A binder for the BTB domain of human Calicin faces mixed chemistry. At this site, aromatic and aliphatic side chains on strands and helices lie beside loops rich in acids and small polar groups. Covering the greasy parts can pay off, but any polar group that loses its water in the process needs a new partner.

The target sequence was: SFVLQNLNRQRKRKEYWDMALSVDNHVFFAHRNVLAAVSPLVRSLISSNDMKTADELFITIDTSYLSPVTVDQLLDYFYSGKVVISEQNVEELLRGAQYFNTPRLRVHCNDFL

The starting antibody Fv was: VH: QVQLQESGPGLVKPSETLSLTCTVSGFTPIYVRDHWVRQAPGKGLEWLGVIRSSGGTKYNTPFTSRLTISVDTSKNQFSLKLSSVTAADTAVYYCARSDQLGKTHWGQGTLVTVSS VL: EIVLTQSPDFQSVTPKEKVTITCRASQSIYKFLHWYQQKPDQSPKLLIKHAKTLMSGIPSRFSGSGSGTDFTLTINSLEAEDAATYYCQQYLSYPLTFGQGTKLEIK

This is the structural model for those sequences.
Amino acid sequence: SFVLQNLNRQRKRKEYWDMALSVDNHVFFAHRNVLAAVSPLVRSLISSNDMKTADELFITIDTSYLSPVTVDQLLDYFYSGKVVISEQNVEELLRGAQYFNTPRLRVHCNDFL
Amino acid sequence: QVQLQESGPGLVKPSETLSLTCTVSGFTPIYVRDHWVRQAPGKGLEWLGVIRSSGGTKYNTPFTSRLTISVDTSKNQFSLKLSSVTAADTAVYYCARSDQLGKTHWGQGTLVTVSS
Amino acid sequence: EIVLTQSPDFQSVTPKEKVTITCRASQSIYKFLHWYQQKPDQSPKLLIKHAKTLMSGIPSRFSGSGSGTDFTLTINSLEAEDAATYYCQQYLSYPLTFGQGTKLEIK
């Protein structure tokens, strides 16, 4: 859709962001309301006792869980609903679906396998 | 509430191995990072290394040959071994646990003296 | 390795006055910076995470600002119990590093 495409362009241009994901030294900027809408994990992290309405959300992810390449693919999926699953990426995408608690992506990965 | 407690010998002879254990109690998030940090008397904080929930470790560069960090998930404990110690390793040793949002809890610290 | 340089190393301050401590990173760490307070014979206490987010239970006189390479911790009206050593710490990349510390004393 027009809105989702424009939001993903804003994400890639690092505009209007209010959250970030760090994978060691790789930093990905994003929008809290987009990720909270698609990820129960992100929604619960925003609901924590320490999170105020105006606070920016910073999440650190170790490369032992998810690689920067996989996080980039997950972000495109979160904003577009589209992801290309392959033999090379399916296991990491499944780990990403488990990490962010995104059951639709989990099902897509399991169907490929 | 998360609580951390360091334990181990307070005196270690030069050339031997310094061994410490951190016991964690209270609620524990799934994705945690367990750190060791030390502070020599009158000096600043020095990060030694981390073990992640996956078992993966990262060590500060000067310690890569001497440092081992391990975890025992059944006991909710993680451990430090620092081999071939010298007087320069005398310090207060802290364990700490951080979550994916950066919230960090610290143990109270334990002084380890390296002396003959 | 990312080096953090704090300023000043030491400051003697009158109660109720404003205190500013700076931390400069050798390369951009965005906002992946924590501020810690450490009193004598105690473990470090996390005051501010992510450069600006005040931890629960920390008085509102403490605030943090900055992004990229330049960061500031401010105490707007110093209290006697604020006498301590303050450290910045980056957590963007391993090895994690601390600033050298800023010791605050009460005049």
């Amino acid at each position: 859709s027009f809105v989702l495409q424009n939001l993903n362009r804003q994400r890639k241009r690092k505009e209007y962001w209010d959250m970030a994901l760090s994978v060691d030294n790789h930093v990905f900027f994003a929008h809290r309301n987009v990720l909270a809408a698609v990820s129960p994990l992100v929604r619960s992290l925003i609901s924590s006792n320490d999170m105020k309405t105006a606070d920016e959300l910073f999440i650190t992810i170790d490369t032992s869980y998810l690689s920067p390449v996989t996080v980039d693919q997950l972000l495109d999926y979160f904003y577009s609903g589209k992801v290309v699953i392959s033999e090379q990426n399916v296991e990491e995408l499944l780990r990403g679906a488990q990490y962010f608690n995104t059951p639709r992506l989990r099902v897509h990965c399991n169907d490929f396998l | 509430q998360v609580q951390l407690q360091e334990s181990g010998p307070g005196l270690v002879k030069p050339s031997e191995t310094l061994s410490l254990t951190c016991t964690v109690s209270g609620f524990t998030p799934i994705y945690v990072r367990d750190h060791w940090v030390r502070q020599a008397p009158g000096k600043g904080l020095e990060w030694l290394g981390v073990i992640r929930s996956s078992g993966g470790t990262k060590y500060n560069t000067p310690f890569t040959s001497r440092l081992t960090i391990s975890v025992d998930t059944s006991k909710n404990q993680f451990s430090l071994k620092l081999s071939s110690v010298t007087a320069a390793d005398t310090a207060v040793y802290y364990c700490a646990r951080s979550d994916q949002l950066g919230k960090t809890h610290w143990g109270q610290g334990t002084l380890v003296t390296v002396s003959s | 390795e990312i080096v953090l340089t704090q300023s000043p190393d030491f400051q003697s301050v009158t109660p109720k006055e404003k205190v500013t401590i700076t931390c400069r990173a050798s390369q951009s760490i965005y906002k992946f910076l924590h501020w810690y307070q450490q009193k004598p014979d105690q473990s470090p206490k996390l005051l501010i995470k992510h450069a600006k987010t005040l931890m629960s239970g920390i008085p509102s006189r403490f605030s943090g600002s900055g992004s990229g390479t330049d960061f500031t911790l401010t105490i707007n009206s110093l209290e006697a119990e604020d006498a301590a050593t303050y450290y910045c710490q980056q957590y963007l990349s391993y090895p994690l590093t601390f600033g050298q510390g800023t010791k605050l004393e009460i005049k």

All structures and outcomes here came from a model's prediction of the interface, and none was measured in a lab. Binder residues are marked VH or VL, unmarked residues belong to the target, and numbering runs sequentially along each chain.

In the starting complex, VH R33 and VH R52 formed salt bridges with the target's D62, while VH Q100 paired its backbone with that of T60. VL Y30 and VL F32 covered the strand surface around V27. This design was the first baseline, meaning the best so far, against which the next variant was judged.

Engineered into the baseline, the VH S53M mutation preserved predicted binding. In CDR-H2, the serine's backbone had hydrogen-bonded to Y65, whereas methionine only grazed that residue, and a hydrogen bond from VH R33 to T60 also disappeared. Neither bond seemed to be worth much on balance, and the baseline stayed as it was.

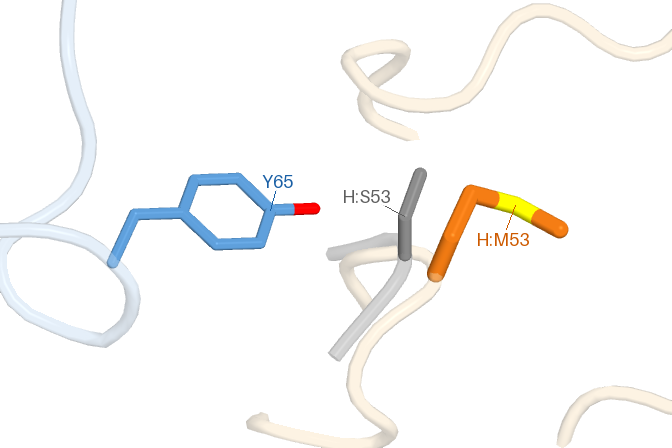
VH S53M beside target Y65, with the old side chain gray, the new one orange and the target's residues blue. Each close-up shows one of several predicted models, with close polar atoms joined by dashes; only those that persist from model to model count as bonds in the text.

When VH R52F and VL F32L were applied together, predicted binding went up. In CDR-H2, phenylalanine still lay against D62 but gave up arginine's salt bridge. In CDR-L1, the old ring had touched S22, V27, F58 and T60, and leucine kept only F58. Meanwhile VH L101 reached L57 and I59, and VL Y30 replaced VL K31 against F58. Better packing nearby may have outweighed the losses, though neither mutation could be credited alone. Both were carried forward.

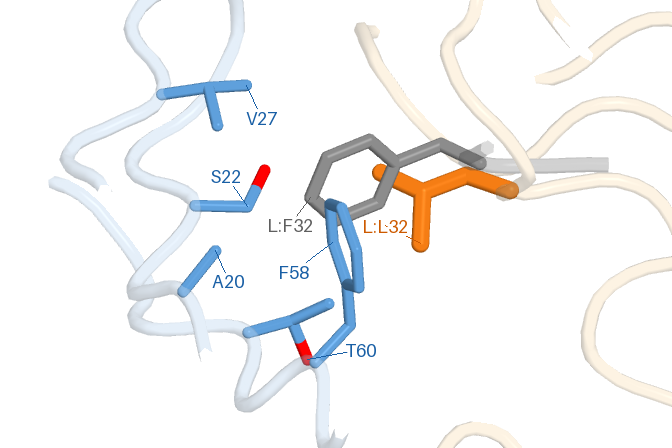
VL F32L with target A20, S22, V27, F58 and T60.

Bearing the VH R33F substitution, the binder was predicted to hold the target more strongly. This CDR-H1 arginine had hydrogen-bonded to T60 and formed a salt bridge with D62. Phenylalanine instead rested on the strand at T60 and I61, while VH S54 picked up hydrogen bonds to D62 and VH F52 reached T63. Burying a charge is costly, so a ring probably suited this spot better, with serine attending to the acid. This variant became the baseline.

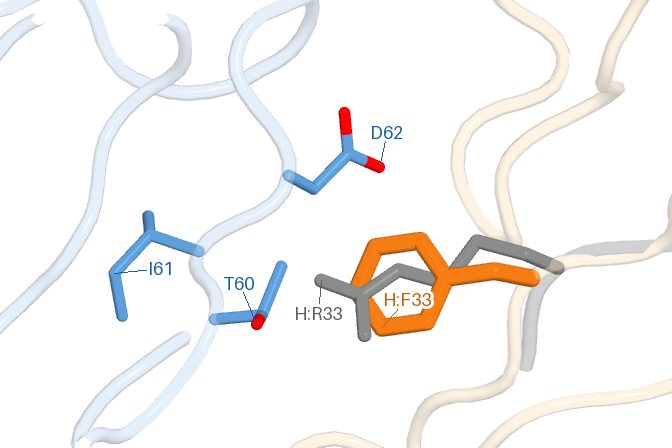
VH R33F with target T60, I61 and D62.

Per the model, binding after VH F33S and VH G56R moved downward. Serine lost the ring's hold on T60 and I61 and found no lasting partner. In CDR-H2, where glycine had merely brushed S64, arginine leaned on it, formed a salt bridge with D62 and hydrogen-bonded to T63. These polar gains may have been too little to replace the ring, and the pair was dropped.

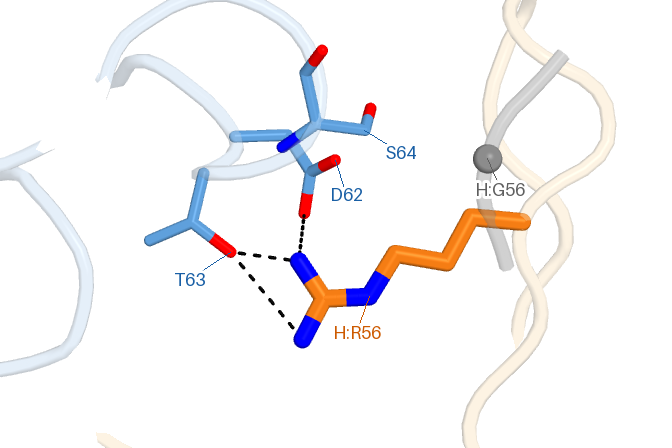
VH G56R with target D62, T63 and S64.

Checked in silico, VH F52R with VH Q100I looked like a downgrade. Arginine recovered the D62 salt bridge but lost phenylalanine's contact with T63 and S64. In CDR-H3, isoleucine retained the backbone pairing with T60 and the packing against L45 and I59, but could not reproduce glutamine's side-chain hydrogen bonds to Y99 and the T60 backbone. Either loss could have been responsible, and neither mutation was kept.

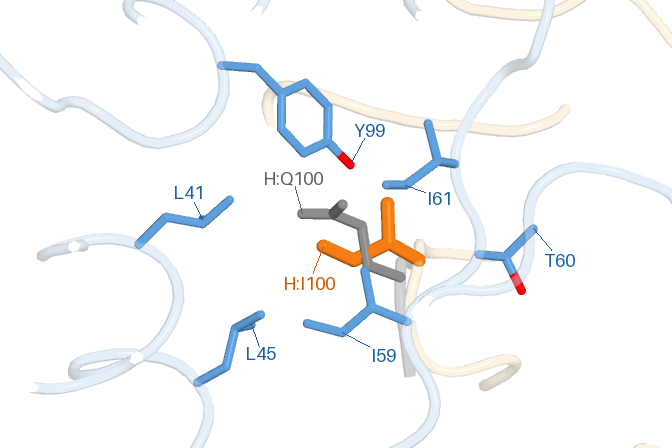
VH Q100I with target L41, L45, I59, T60, I61 and Y99.

Introduced into the baseline, VH S54R left modelled binding about the same. Arginine stayed against Y65 but shed the CDR-H2 serine's hydrogen bonds to D62 and S64. Those bonds apparently added little, perhaps because water could serve the target's loop equally well. Serine was retained.

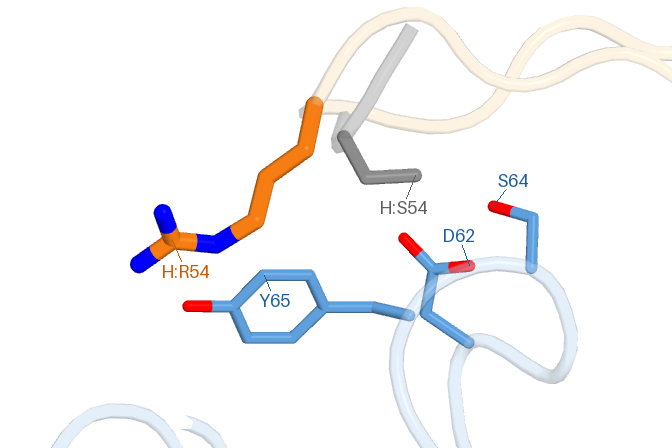
VH S54R with target D62, S64 and Y65.

With VH Y31H applied, predicted binding stayed flat. Histidine occupied the same CDR-H1 perch as tyrosine, against the helical residues L41 and Y99. A smaller, more polar ring seemed able to do the same job, and the baseline did not change.

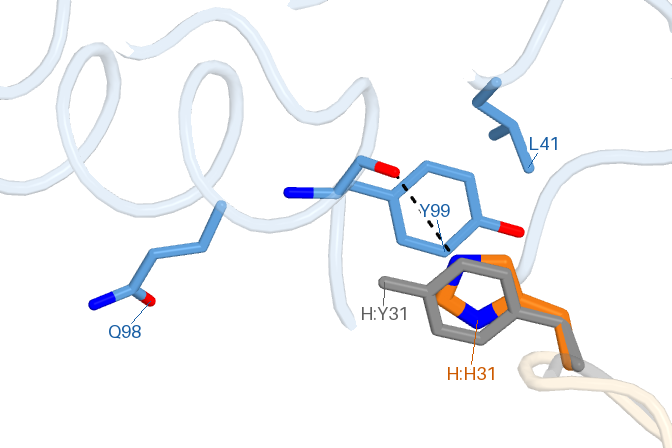
VH Y31H with target L41, Q98 and Y99.

Carrying VL S93R, the binder had essentially unchanged computed strength. Both side chains sat against N25 from CDR-L3. New interactions appeared elsewhere, including a salt bridge from VH K58 to D24 and a backbone hydrogen bond between VL L92 and N25. They brought no evident benefit, and the mutation was left behind.

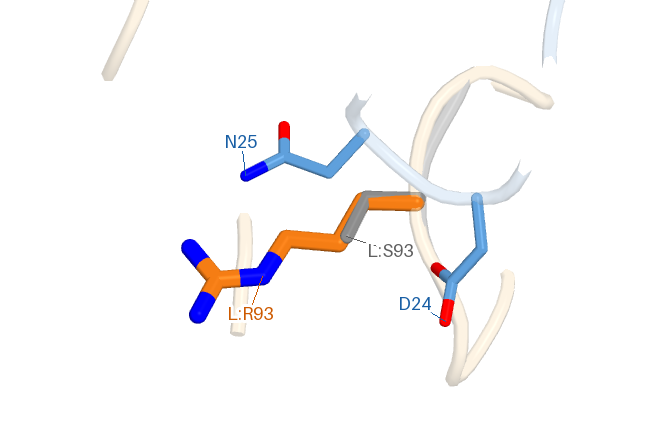
VL S93R with target D24 and N25.

According to the model, VH K103R with VL Y91T moved binding neither up nor down. The CDR-H3 lysine had only skimmed D50 in the baseline, and arginine hydrogen-bonded to the S48 backbone instead. In CDR-L3, a faint touch on T60 became a faint touch on S22. Both looked like exchanges of marginal contacts, and neither was adopted.

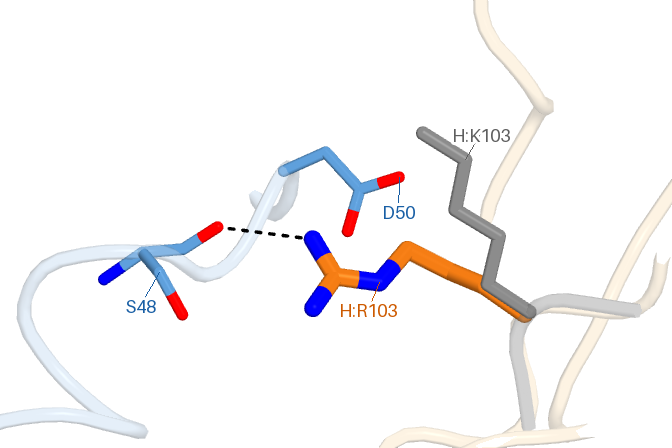
VH K103R with target S48 and D50.

Tested computationally, VH F33Y looked like a step down. Tyrosine hydrogen-bonded to the T60 side chain and the backbone of T60 and I61, but lost phenylalanine's packing against I61. The two residues differ only by a hydroxyl, which may have cost more to strip of water and accommodate than its bonds repaid. Phenylalanine stayed.

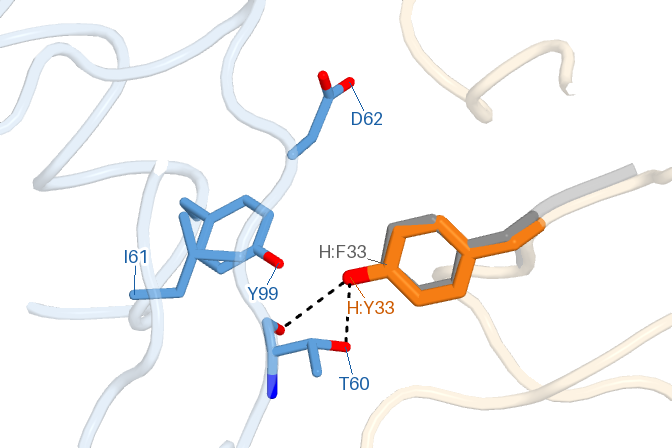
VH F33Y with target T60, I61, D62 and Y99.

Built into the baseline, VH F52I and VL Y94F loosened predicted binding. Isoleucine touched D62 and Y65, where the ring had spanned D62, T63 and S64. In CDR-L3, tyrosine had rested on D24 and bonded to it through its backbone, while phenylalanine scarcely reached D24 or D62. VH F33 also slipped off I61. Poorer fit at either mutated position could explain the decline, and both mutations were discarded.

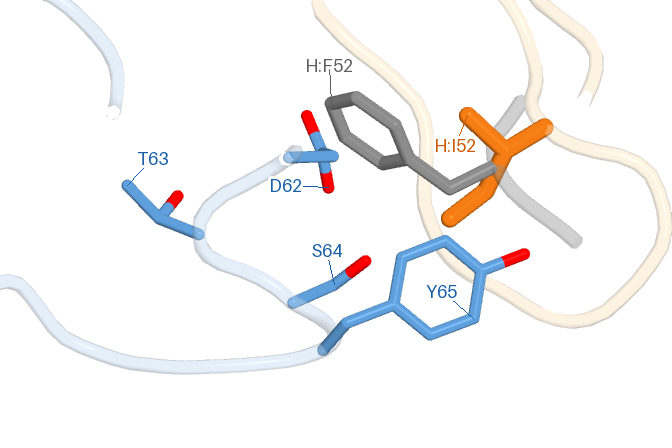
VH F52I with target D62, T63, S64 and Y65.

When VH S53N and VL S93A were made together, computed binding held level. Asparagine brushed D62 just as serine had, and alanine maintained the contact with N25. The VH K58 salt bridge to D24 and the VL L92 bond to N25 reappeared, again without apparent reward. Both mutated positions seemed permissive, and the baseline stood.

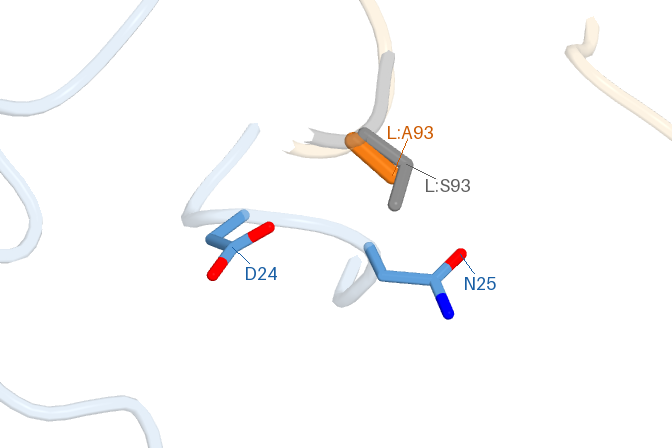
VL S93A with target D24 and N25.

Bearing VH F33L and VL S93H, the binder was expected to bind less strongly. Leucine reached T60 but not I61, while histidine stayed on N25, and nearby VL Y94 lost its backbone bond to D24. Since VL position 93 had tolerated other residues, the leucine was the likelier cause, suggesting that greasiness alone could not replace the ring's shape. The pair was set aside.

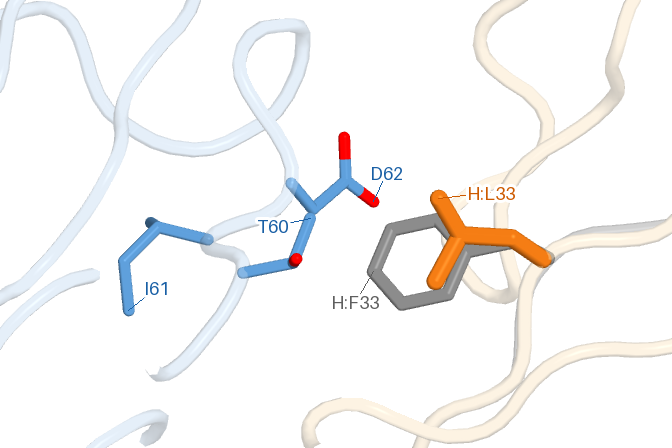
VH F33L with target T60, I61 and D62.

Per the model, binding after VH Y31F and VH K103F moved sharply downward. VH F31 added L45 and I59 to the tyrosine's partners, L41 and Y99, while VH F103 lost even lysine's glancing contact with D50. The whole binder shifted, taking VH F33 off I61, VH S54 off Y65 and VH Q100 off L45. That disturbance probably outweighed the local gains, though the contacts did not reveal which mutation caused it. Neither went forward.

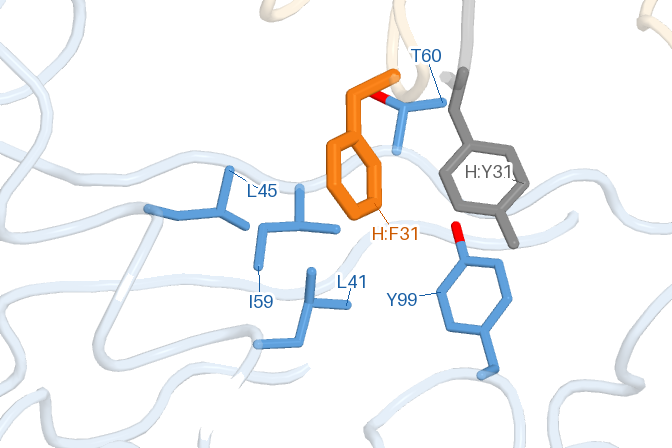
VH Y31F, with the old binder laid onto the new pose, beside target L41, L45, I59, T60 and Y99.

Checked in silico, VH S54V looked like a wash. Valine kept the contact with Y65 and gave up the hydrogen bonds to D62 and S64, as arginine had. A matching result from such different side chains strengthened the case that those bonds were dispensable. The baseline kept its serine.

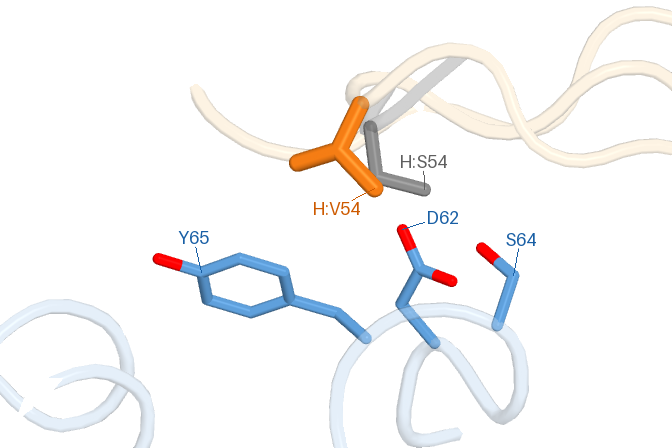
VH S54V with target D62, S64 and Y65.

Engineered into the baseline, VH F33N greatly weakened predicted binding. Asparagine made no stable contact where phenylalanine had covered T60 and I61. The losses spread, with VH F52 leaving T63 and VH Q100 leaving I59, so the ring may also have helped seat its neighbours. The mutation was rejected.

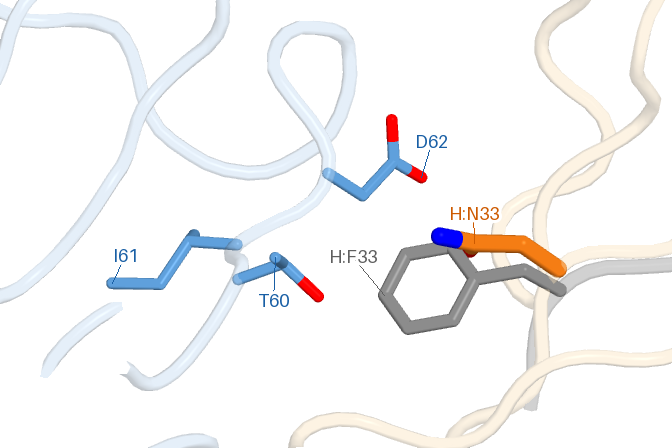
VH F33N with target T60, I61 and D62.

When VL Q27N was applied, modelled binding stayed flat. The CDR-L1 glutamine had only just reached N25, and the shorter asparagine had no consistent partner. There was probably little to lose at this edge of the interface, and glutamine remained.

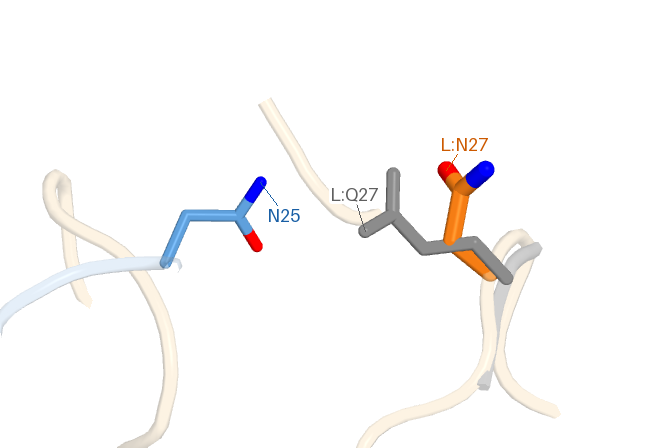
VL Q27N with target N25.

The best design overall combined VH R33F, VH R52F and VL F32L. Its predicted binding was far better than that of the start, and its interface was modelled with confidence.

Its sequence was: VH: QVQLQESGPGLVKPSETLSLTCTVSGFTPIYVFDHWVRQAPGKGLEWLGVIFSSGGTKYNTPFTSRLTISVDTSKNQFSLKLSSVTAADTAVYYCARSDQLGKTHWGQGTLVTVSS VL: EIVLTQSPDFQSVTPKEKVTITCRASQSIYKLLHWYQQKPDQSPKLLIKHAKTLMSGIPSRFSGSGSGTDFTLTINSLEAEDAATYYCQQYLSYPLTFGQGTKLEIK

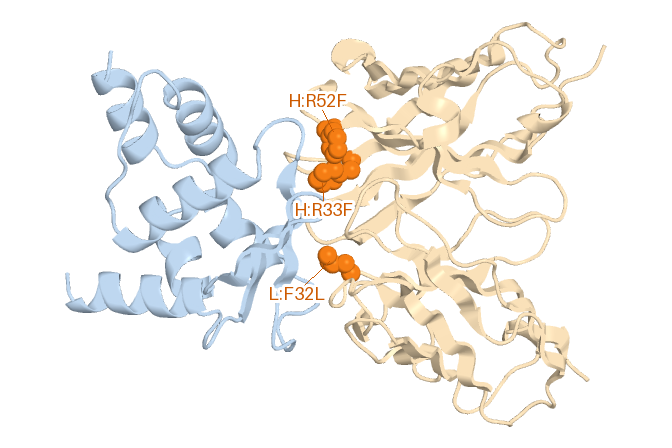
The whole final complex, with the target pale blue, the binder pale orange and the side chains that differ from the start as orange spheres.

Above all, the predictions favored phenylalanine at VH 33, lying against the target's T60 and I61. Arginine, tyrosine and asparagine each did worse in direct comparisons, as did pairs containing serine or leucine. They also favored designs with phenylalanine at VH 52 across D62, T63 and S64, and leucine at VL 32 against F58, although neither was ever tested alone.

Around that core, the favored design used VH Q100 to pair with the T60 backbone and offer an amide to Y99, and VH L101 to cover L45 and L57. A ring at VH 31, either tyrosine or histidine, met L41 and Y99. VL Y30 covered V27, F29 and F58, VL K31 paired with E56, and VL Y94 rested on D24, though their separate contributions were not established. VH 53, VH 54, VL 27 and VL 93 appeared to leave room for variation.

The predictions argued against trading close packing along the target's T60 to S64 stretch for extra salt bridges or hydrogen bonds, and against installing phenylalanines at VH 31 and VH 103 together. Despite the acidic D62 in its middle, that stretch was best served in the model by flat, nonpolar rings.